Interviewer: The target is a hemerythrin-like domain-containing protein from Azospirillum: MQAISQTGRLINEDHDRTAALLNRLETHLEQAEARGIPALDEEVRALVADLNTELESELTTHFDFEERVLFPLIADSGGHEMVQHLFNEHEVMRPIGRRLQRYCALALRDGFDEDSYGAFVHFGWDILDRLERHLQIEETAFLLAVEALMLNNPDLDAKIAAGYRAS

The starting minibinder is: RRRRRRRRFRFFFRRRRRRRGFGDDDVDAFFLAQGIKMALDFLRKIKRSNPPQSPERIERFEEQIEEVRDIAEFV

Here is the predicted structure of the unmutated complex.
Amino acid sequence: MQAISQTGRLINEDHDRTAALLNRLETHLEQAEARGIPALDEEVRALVADLNTELESELTTHFDFEERVLFPLIADSGGHEMVQHLFNEHEVMRPIGRRLQRYCALALRDGFDEDSYGAFVHFGWDILDRLERHLQIEETAFLLAVEALMLNNPDLDAKIAAGYRAS
Amino acid sequence: RRRRRRRRFRFFFRRRRRRRGFGDDDVDAFFLAQGIKMALDFLRKIKRSNPPQSPERIERFEEQIEEVRDIAEFV
């Protein structure tokens, strides 16, 4: 869903960046069985480096913002079950994402071997499947609730958006 | 309607159809319904706001509700 509030547009931008990275990851993983263990050429190095950076941003900055600012507002407005579900998904994804990030960092330093590439592929698929489903809820039900709240309170929208940009 | 869903829906929902092998589950439908209900409740508030929201913003929000309702029909 394309947002029209300031806060909703910032959420859209984060989701767009994450989804684009997940598409690049999916393209790589789809070829993993036929490829064998890849060398860190320019393309693979860029993917692994971007995953290392963006997983940190997603699992900390984006999830923290939602949990501290948006989830309480939505819960107080009748969306408790939805935000509890999204929070539980965050808690499942955090350790998986951190492990994937760790294998990305190791690969940037030492390259892939059979064991580290096997783990990268395994946790890559796991986080891709979970985060894809998570973003689908966030881009529909969740974002609609955010839009409702922010359009009803433009001053709060501006304040939250300014705080988000500063973090 | 079709234009409103095309770009963003394809981007976020392409994998969902591929990954859900045994069709949809009630969890996704439940959250879509909850979001629509919340949005309809707030639509009444937005229409009574002071100062009033622009007619264009209200129409855009109504289109967002319709988009999510159409997605709920696909899941």

Designer: All structures and binding outcomes here are computed predictions, not measurements.

Interviewer: Does Met38Ile, in the binder's second helix, weaken binding?

Designer: No, predicted binding is far stronger. Methionine touches target Ile74, Ser77, Gly78, Gly79 and Ala145, while isoleucine keeps Ser77, Gly78 and Ala145. Binder Gln34 also gains a hydrogen bond to the target's Gly78 backbone. A shorter, branched side chain may sit better against this glycine-rich patch. This becomes the running best.

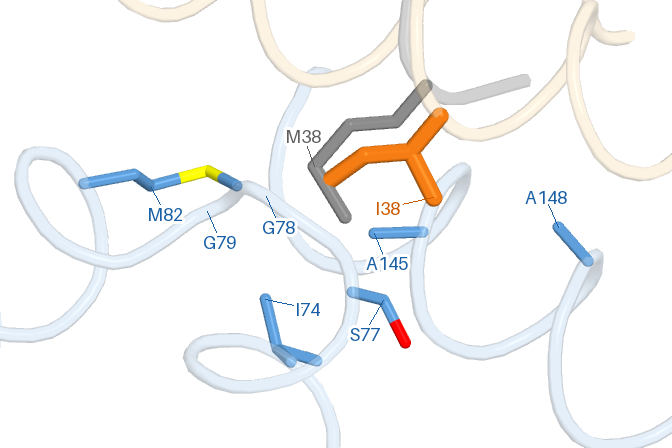
Met38Ile, with the old side chain gray, the new one orange, and target residues including Ser77, Gly78 and Ala145 blue. The close-ups each come from a single predicted structure, whose polar contacts are dashed; only those that persist from model to model count as bonds in the text.

Interviewer: Is Phe31Gln with Phe61His at least as good as that?

Designer: No, it is predicted to fall far short. Binder Phe31, in helix two, lies against target Glu81, Met82 and His85, and Phe61, in helix three, against target Glu147, Ala148 and Leu151. The variant cannot be placed reliably. Polar replacements may spoil that packing, but neither can be blamed alone.

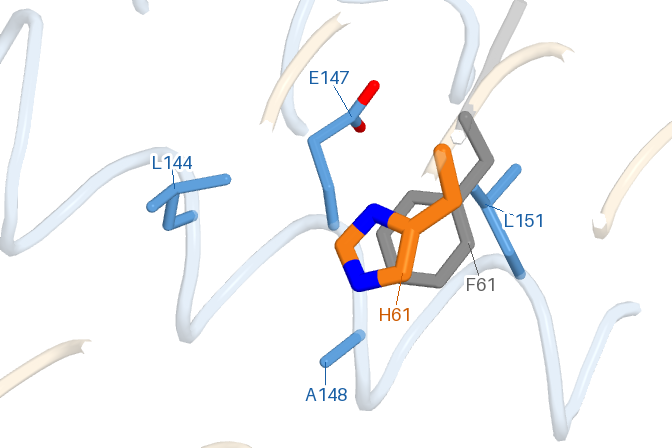
Phe61His beside target Leu144, Glu147, Ala148 and Leu151.

Interviewer: Is Leu32Met, in helix two, a gain or a loss?

Designer: Seemingly neither, by prediction. Leucine grazes target Thr140 and Ala141. Methionine rests more fully on Thr140, but binder Gln34 loses its bond to target Gly78, perhaps offsetting that. Leucine stays.

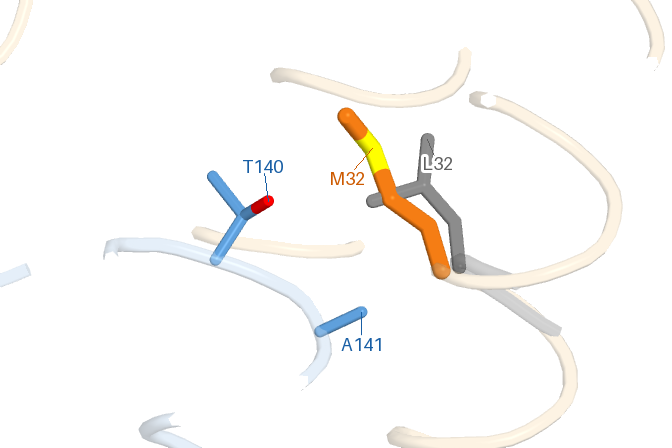
Leu32Met beside target Thr140 and Ala141.

Interviewer: Do Phe11Gln and Val27Arg together make a weaker binder?

Designer: A stronger one, in fact, as modelled. In helix one, Gln11 gives up phenylalanine's contact with target Ala19. In helix two, Arg27 trades valine's packing against target Gln136 and Ile137 for a light touch on His85. Binder Arg8 also lets go of target Met1 and Asn12. These contacts don't explain the gain, and neither substitution is isolated. Both join the running best.

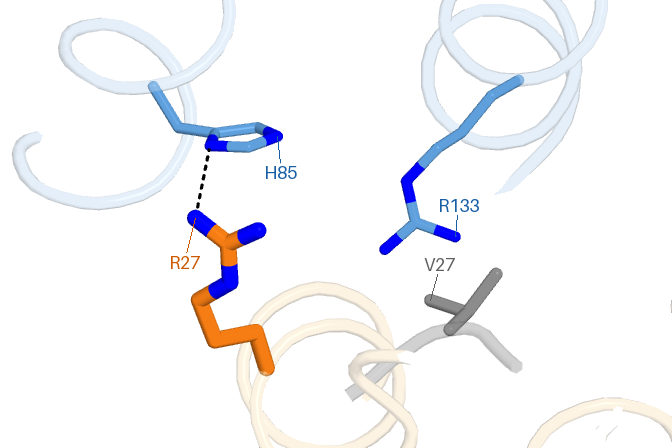
Val27Arg near target His85 and Arg133, with the old binder overlaid on the new pose.

Interviewer: Does Arg15Thr, in helix one, clear that new bar?

Designer: It matches it in the prediction. Threonine loses arginine's salt bridge to target Glu26 and forms nothing lasting, so that charge pair seems dispensable. The running best stands.

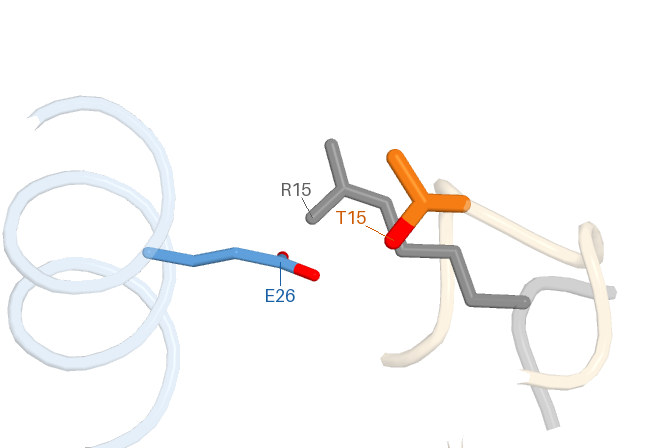
Arg15Thr near target Glu26, with the binders overlaid.

Interviewer: Does Asp41Arg, in helix two, help or hurt?

Designer: It is a computed wash and isn't kept. Aspartate has no stable partner, whereas the longer arginine hydrogen-bonds to the target's Ser77 backbone. The binder also shifts, with no net benefit.

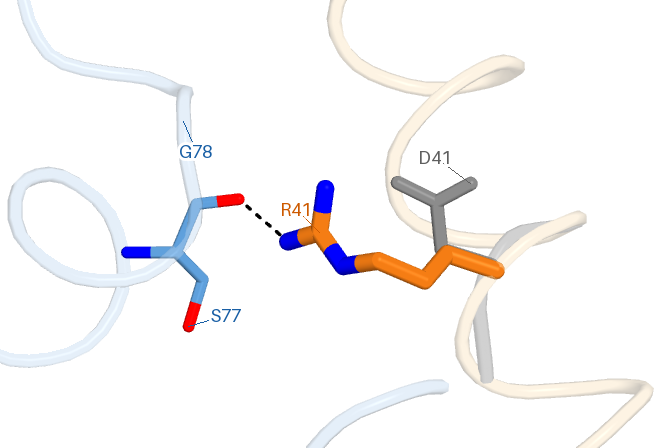
Asp41Arg beside target Ser77 and Gly78.

Interviewer: Is binding weaker with Arg8Ile and Phe61Leu?

Designer: Not weaker, just equivalent in the model. Neither residue at binder position 8 engages the target. The pose shifts, and Leu61 keeps target Ala148 and Leu151 but loses Glu147, suggesting this nonpolar patch doesn't require a ring. Neither substitution is kept.

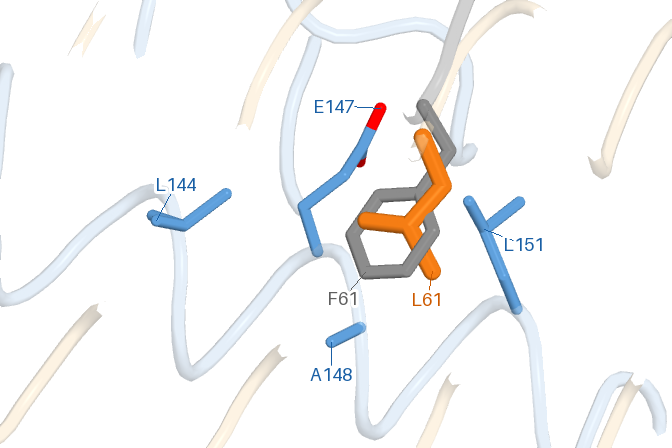
Phe61Leu beside target Leu144, Glu147, Ala148 and Leu151.

Interviewer: Does Arg19Asn, in helix one, measure up to the running best?

Designer: Yes, it is predicted to tie, without replacing it. Arginine holds nothing consistently, and asparagine only brushes target Asp129 and Arg133, probably too lightly to matter.

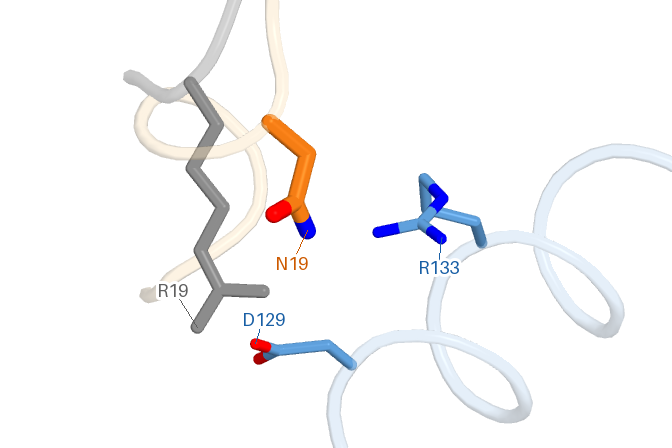
Arg19Asn near target Asp129 and Arg133, with the binders overlaid.

Interviewer: Would you call Phe12Ile with Arg16Gln a gain or a loss?

Designer: Neither, as computed. Binder Phe12 touches target Ala19 and Gln136, and binder Arg16 also leans on Gln136. Both replacements disengage as the binder moves, so these first-helix contacts appear to contribute little. The originals stay.

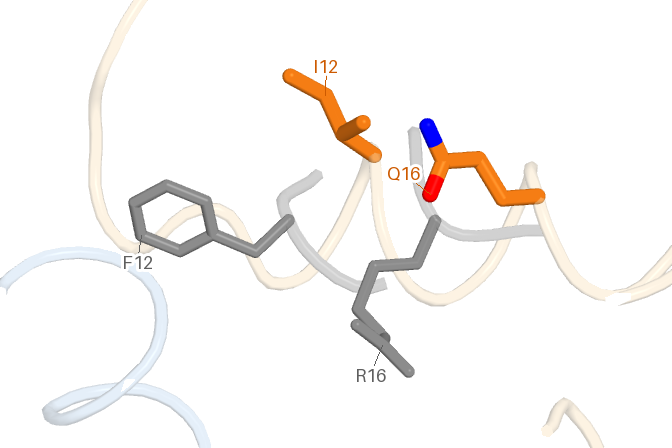
Phe12Ile and Arg16Gln, with the old binder overlaid on the new pose.

Interviewer: Does Asp24Pro weaken the binder?

Designer: No, expected binding is equivalent, and aspartate stays. Neither residue contacts the target steadily from this loop between the first two helices. The pose changes, bringing binder Phe13 against target Ala32, Glu33 and Val121, which hints that helix one has no strongly preferred seat.

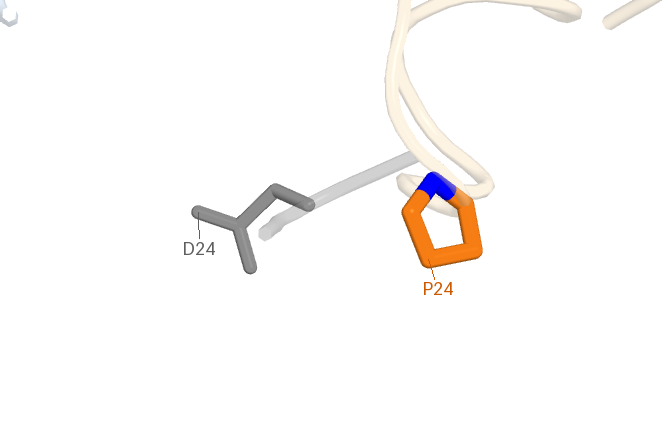
Asp24Pro, with the binders overlaid.

Interviewer: Is Arg5Gln with Phe42Leu at least as good as the running best?

Designer: Yes, predicted level, though not adopted. Binder position 5 is unengaged either way. In helix two, Leu42 retains phenylalanine's contacts with target Ala148, Leu149 and Asn152, but not Ser77. Binder Phe22 meanwhile picks up target Ile137 and Thr140. A smaller hydrophobic residue seems adequate here.

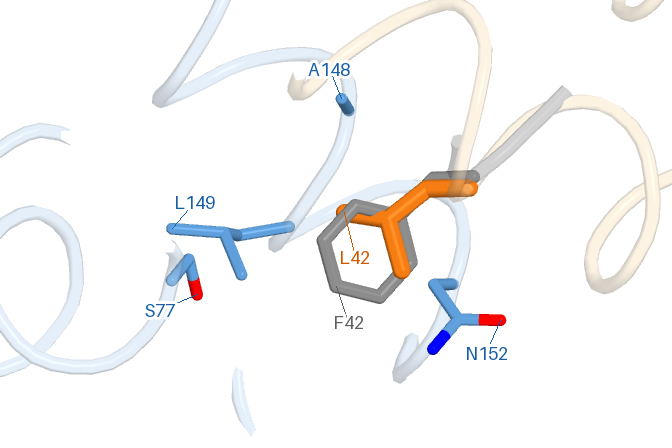
Phe42Leu beside target Ser77, Ala148, Leu149 and Asn152.

Interviewer: Which way does Lys45Ala, in helix two, move binding?

Designer: Seemingly neither way in the prediction. Lysine and alanine both just skim target Asn152, so the long charged side chain probably adds little. The running best is unchanged.

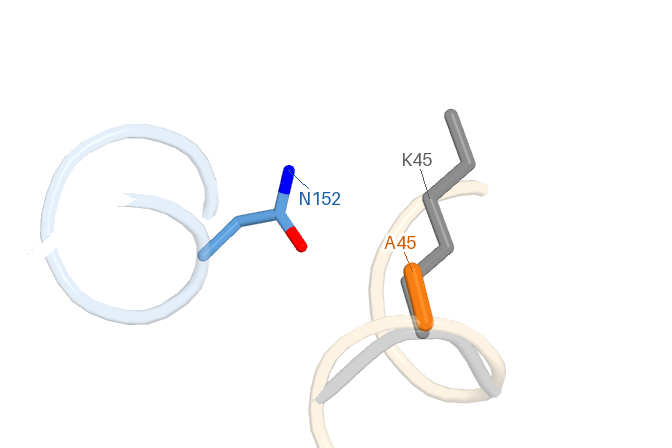
Lys45Ala beside target Asn152.

Interviewer: Do Gln34His and Arg60Met make a weaker binder?

Designer: Yes, far weaker by prediction, so both are dropped. From helix two, Gln34 hydrogen-bonds to target Glu81 and the backbones of Gly78 and Met82, and rests on Gly79. Histidine holds only Gly78, and binder Ile38 loses target Ser77 and Gly78. In helix three, Met60 touches target Ile4 as arginine does. The likelier cause is that a rigid ring cannot reproduce the glutamine amide's bonds, though the pairing leaves that unproven.

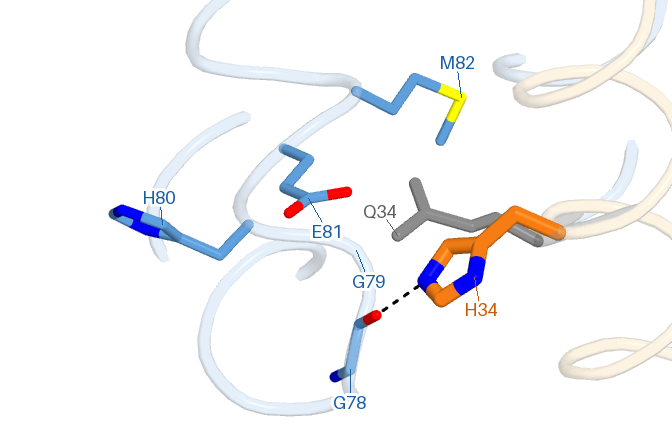
Gln34His beside target Gly78, Gly79, Glu81 and Met82.

Interviewer: Does Arg2Ala keep up with the running best?

Designer: Yes, it is a modelled match, and isn't carried forward. At the start of helix one, neither side chain has a lasting target contact, although the binder repositions.

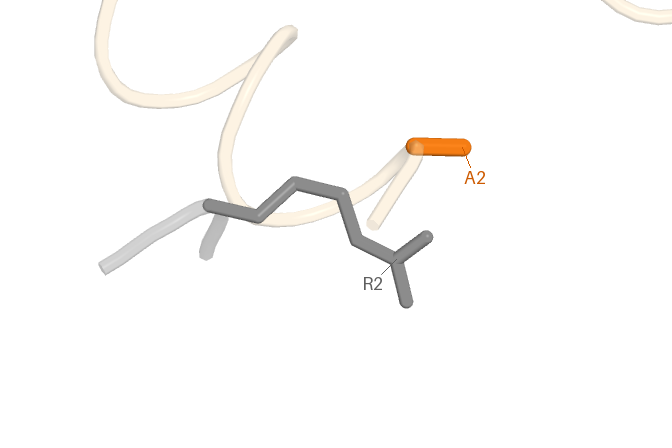
Arg2Ala, with the binders overlaid.

Interviewer: Is Gln64Leu, in helix three, a gain or a loss?

Designer: A predicted wash, so glutamine stays. It lies against target Met1 and Glu147, and hydrogen-bonds to Glu147 and the Gln2 backbone. Leucine cannot make those bonds but touches target Met1 and Ile4, and that nonpolar packing may compensate.

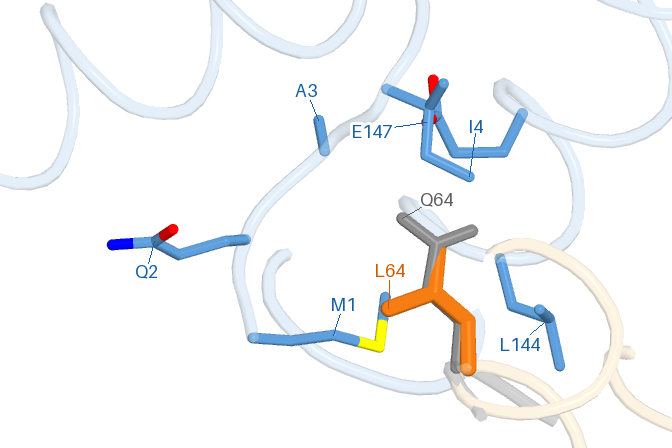
Gln64Leu beside target Met1, Gln2, Ile4 and Glu147.

Interviewer: Is binding weaker with Arg5Lys and Arg16Gln, both in helix one?

Designer: No, it is computed to be about equal. Binder position 5 remains free, and Gln16 loses arginine's contact with target Gln136. In the shifted pose, binder Phe22 meets target Ile137 and binder Arg27 settles on target His85, possibly making up the difference. Neither substitution is kept.

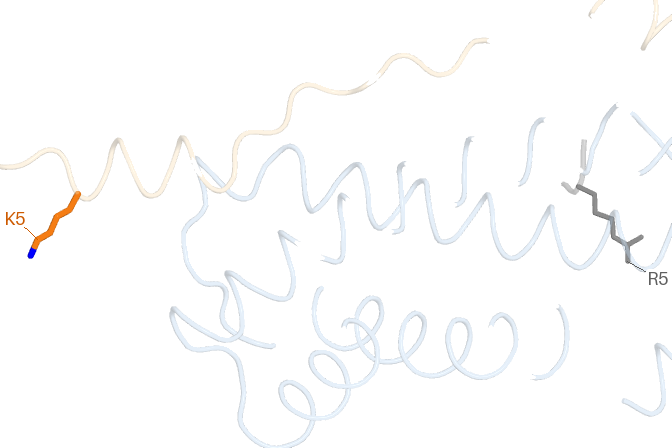
Arg5Lys, with the binders overlaid.

Interviewer: Does Arg8Gln with Phe13His reach the level of the running best?

Designer: Yes, it draws level in the prediction, without displacing it. Binder position 8 still has no regular partner, and His13 loses phenylalanine's packing against target Gln136. Binder Phe22 gains target Ile137 and Thr140. Again, a first-helix contact looks replaceable.

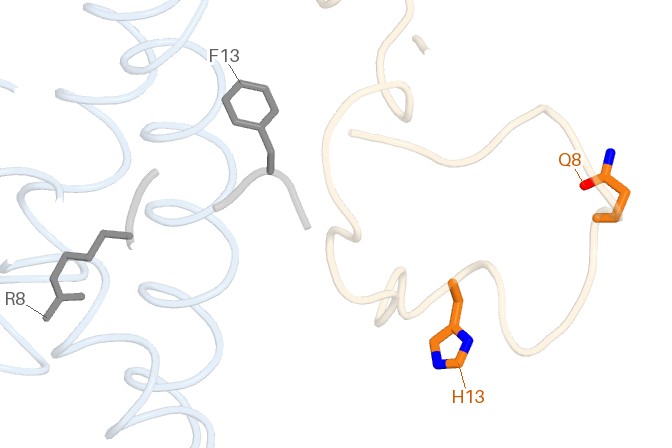
Phe13His and Arg8Gln, with the binders overlaid.

Interviewer: Which design is best overall?

Designer: The one carrying Met38Ile, Phe11Gln and Val27Arg. Its predicted binding is far better than the starting design's, and its interface is modelled with confidence. Its sequence is: RRRRRRRRFRQFFRRRRRRRGFGDDDRDAFFLAQGIKIALDFLRKIKRSNPPQSPERIERFEEQIEEVRDIAEFV

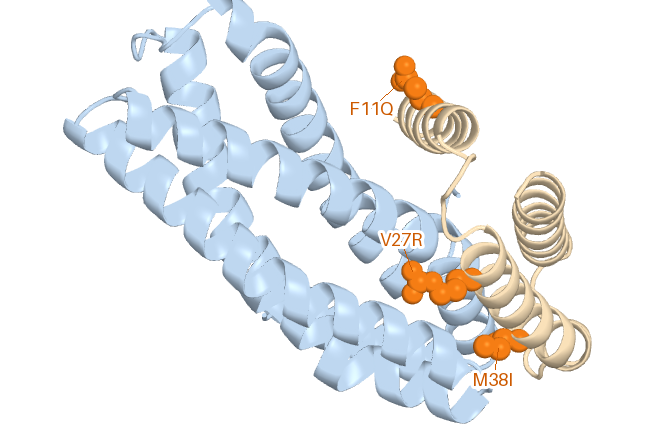
The final complex, with the target pale blue, the binder pale orange and side chains that differ from the start as orange spheres.

Interviewer: What does this target want from a binder?

Designer: The predictions favor an interface carried by the binder's second and third helices. Against the target's Ser77 to His85 stretch, they favor compact, branched isoleucine at 38, hydrogen-bonding glutamine at 34 and phenylalanine at 31. Only the effect at 38 is isolated.

Around target Ala148, Leu149 and Leu151, they favor hydrophobic side chains at binder positions 42 and 61, where leucine appears to serve about as well as phenylalanine. Binder Ala39, Ile65 and Val68 cover target Leu144, though no trial varies them. Binder Gln11 and Arg27 are favored as a pair for unclear reasons, position 64 accepts glutamine or leucine, and much of helix one tolerates change.

The combinations to avoid are Phe31Gln with Phe61His, which puts polar groups at packing positions, and Gln34His with Arg60Met, which loses the modelled hydrogen bonds to target Glu81 and Met82.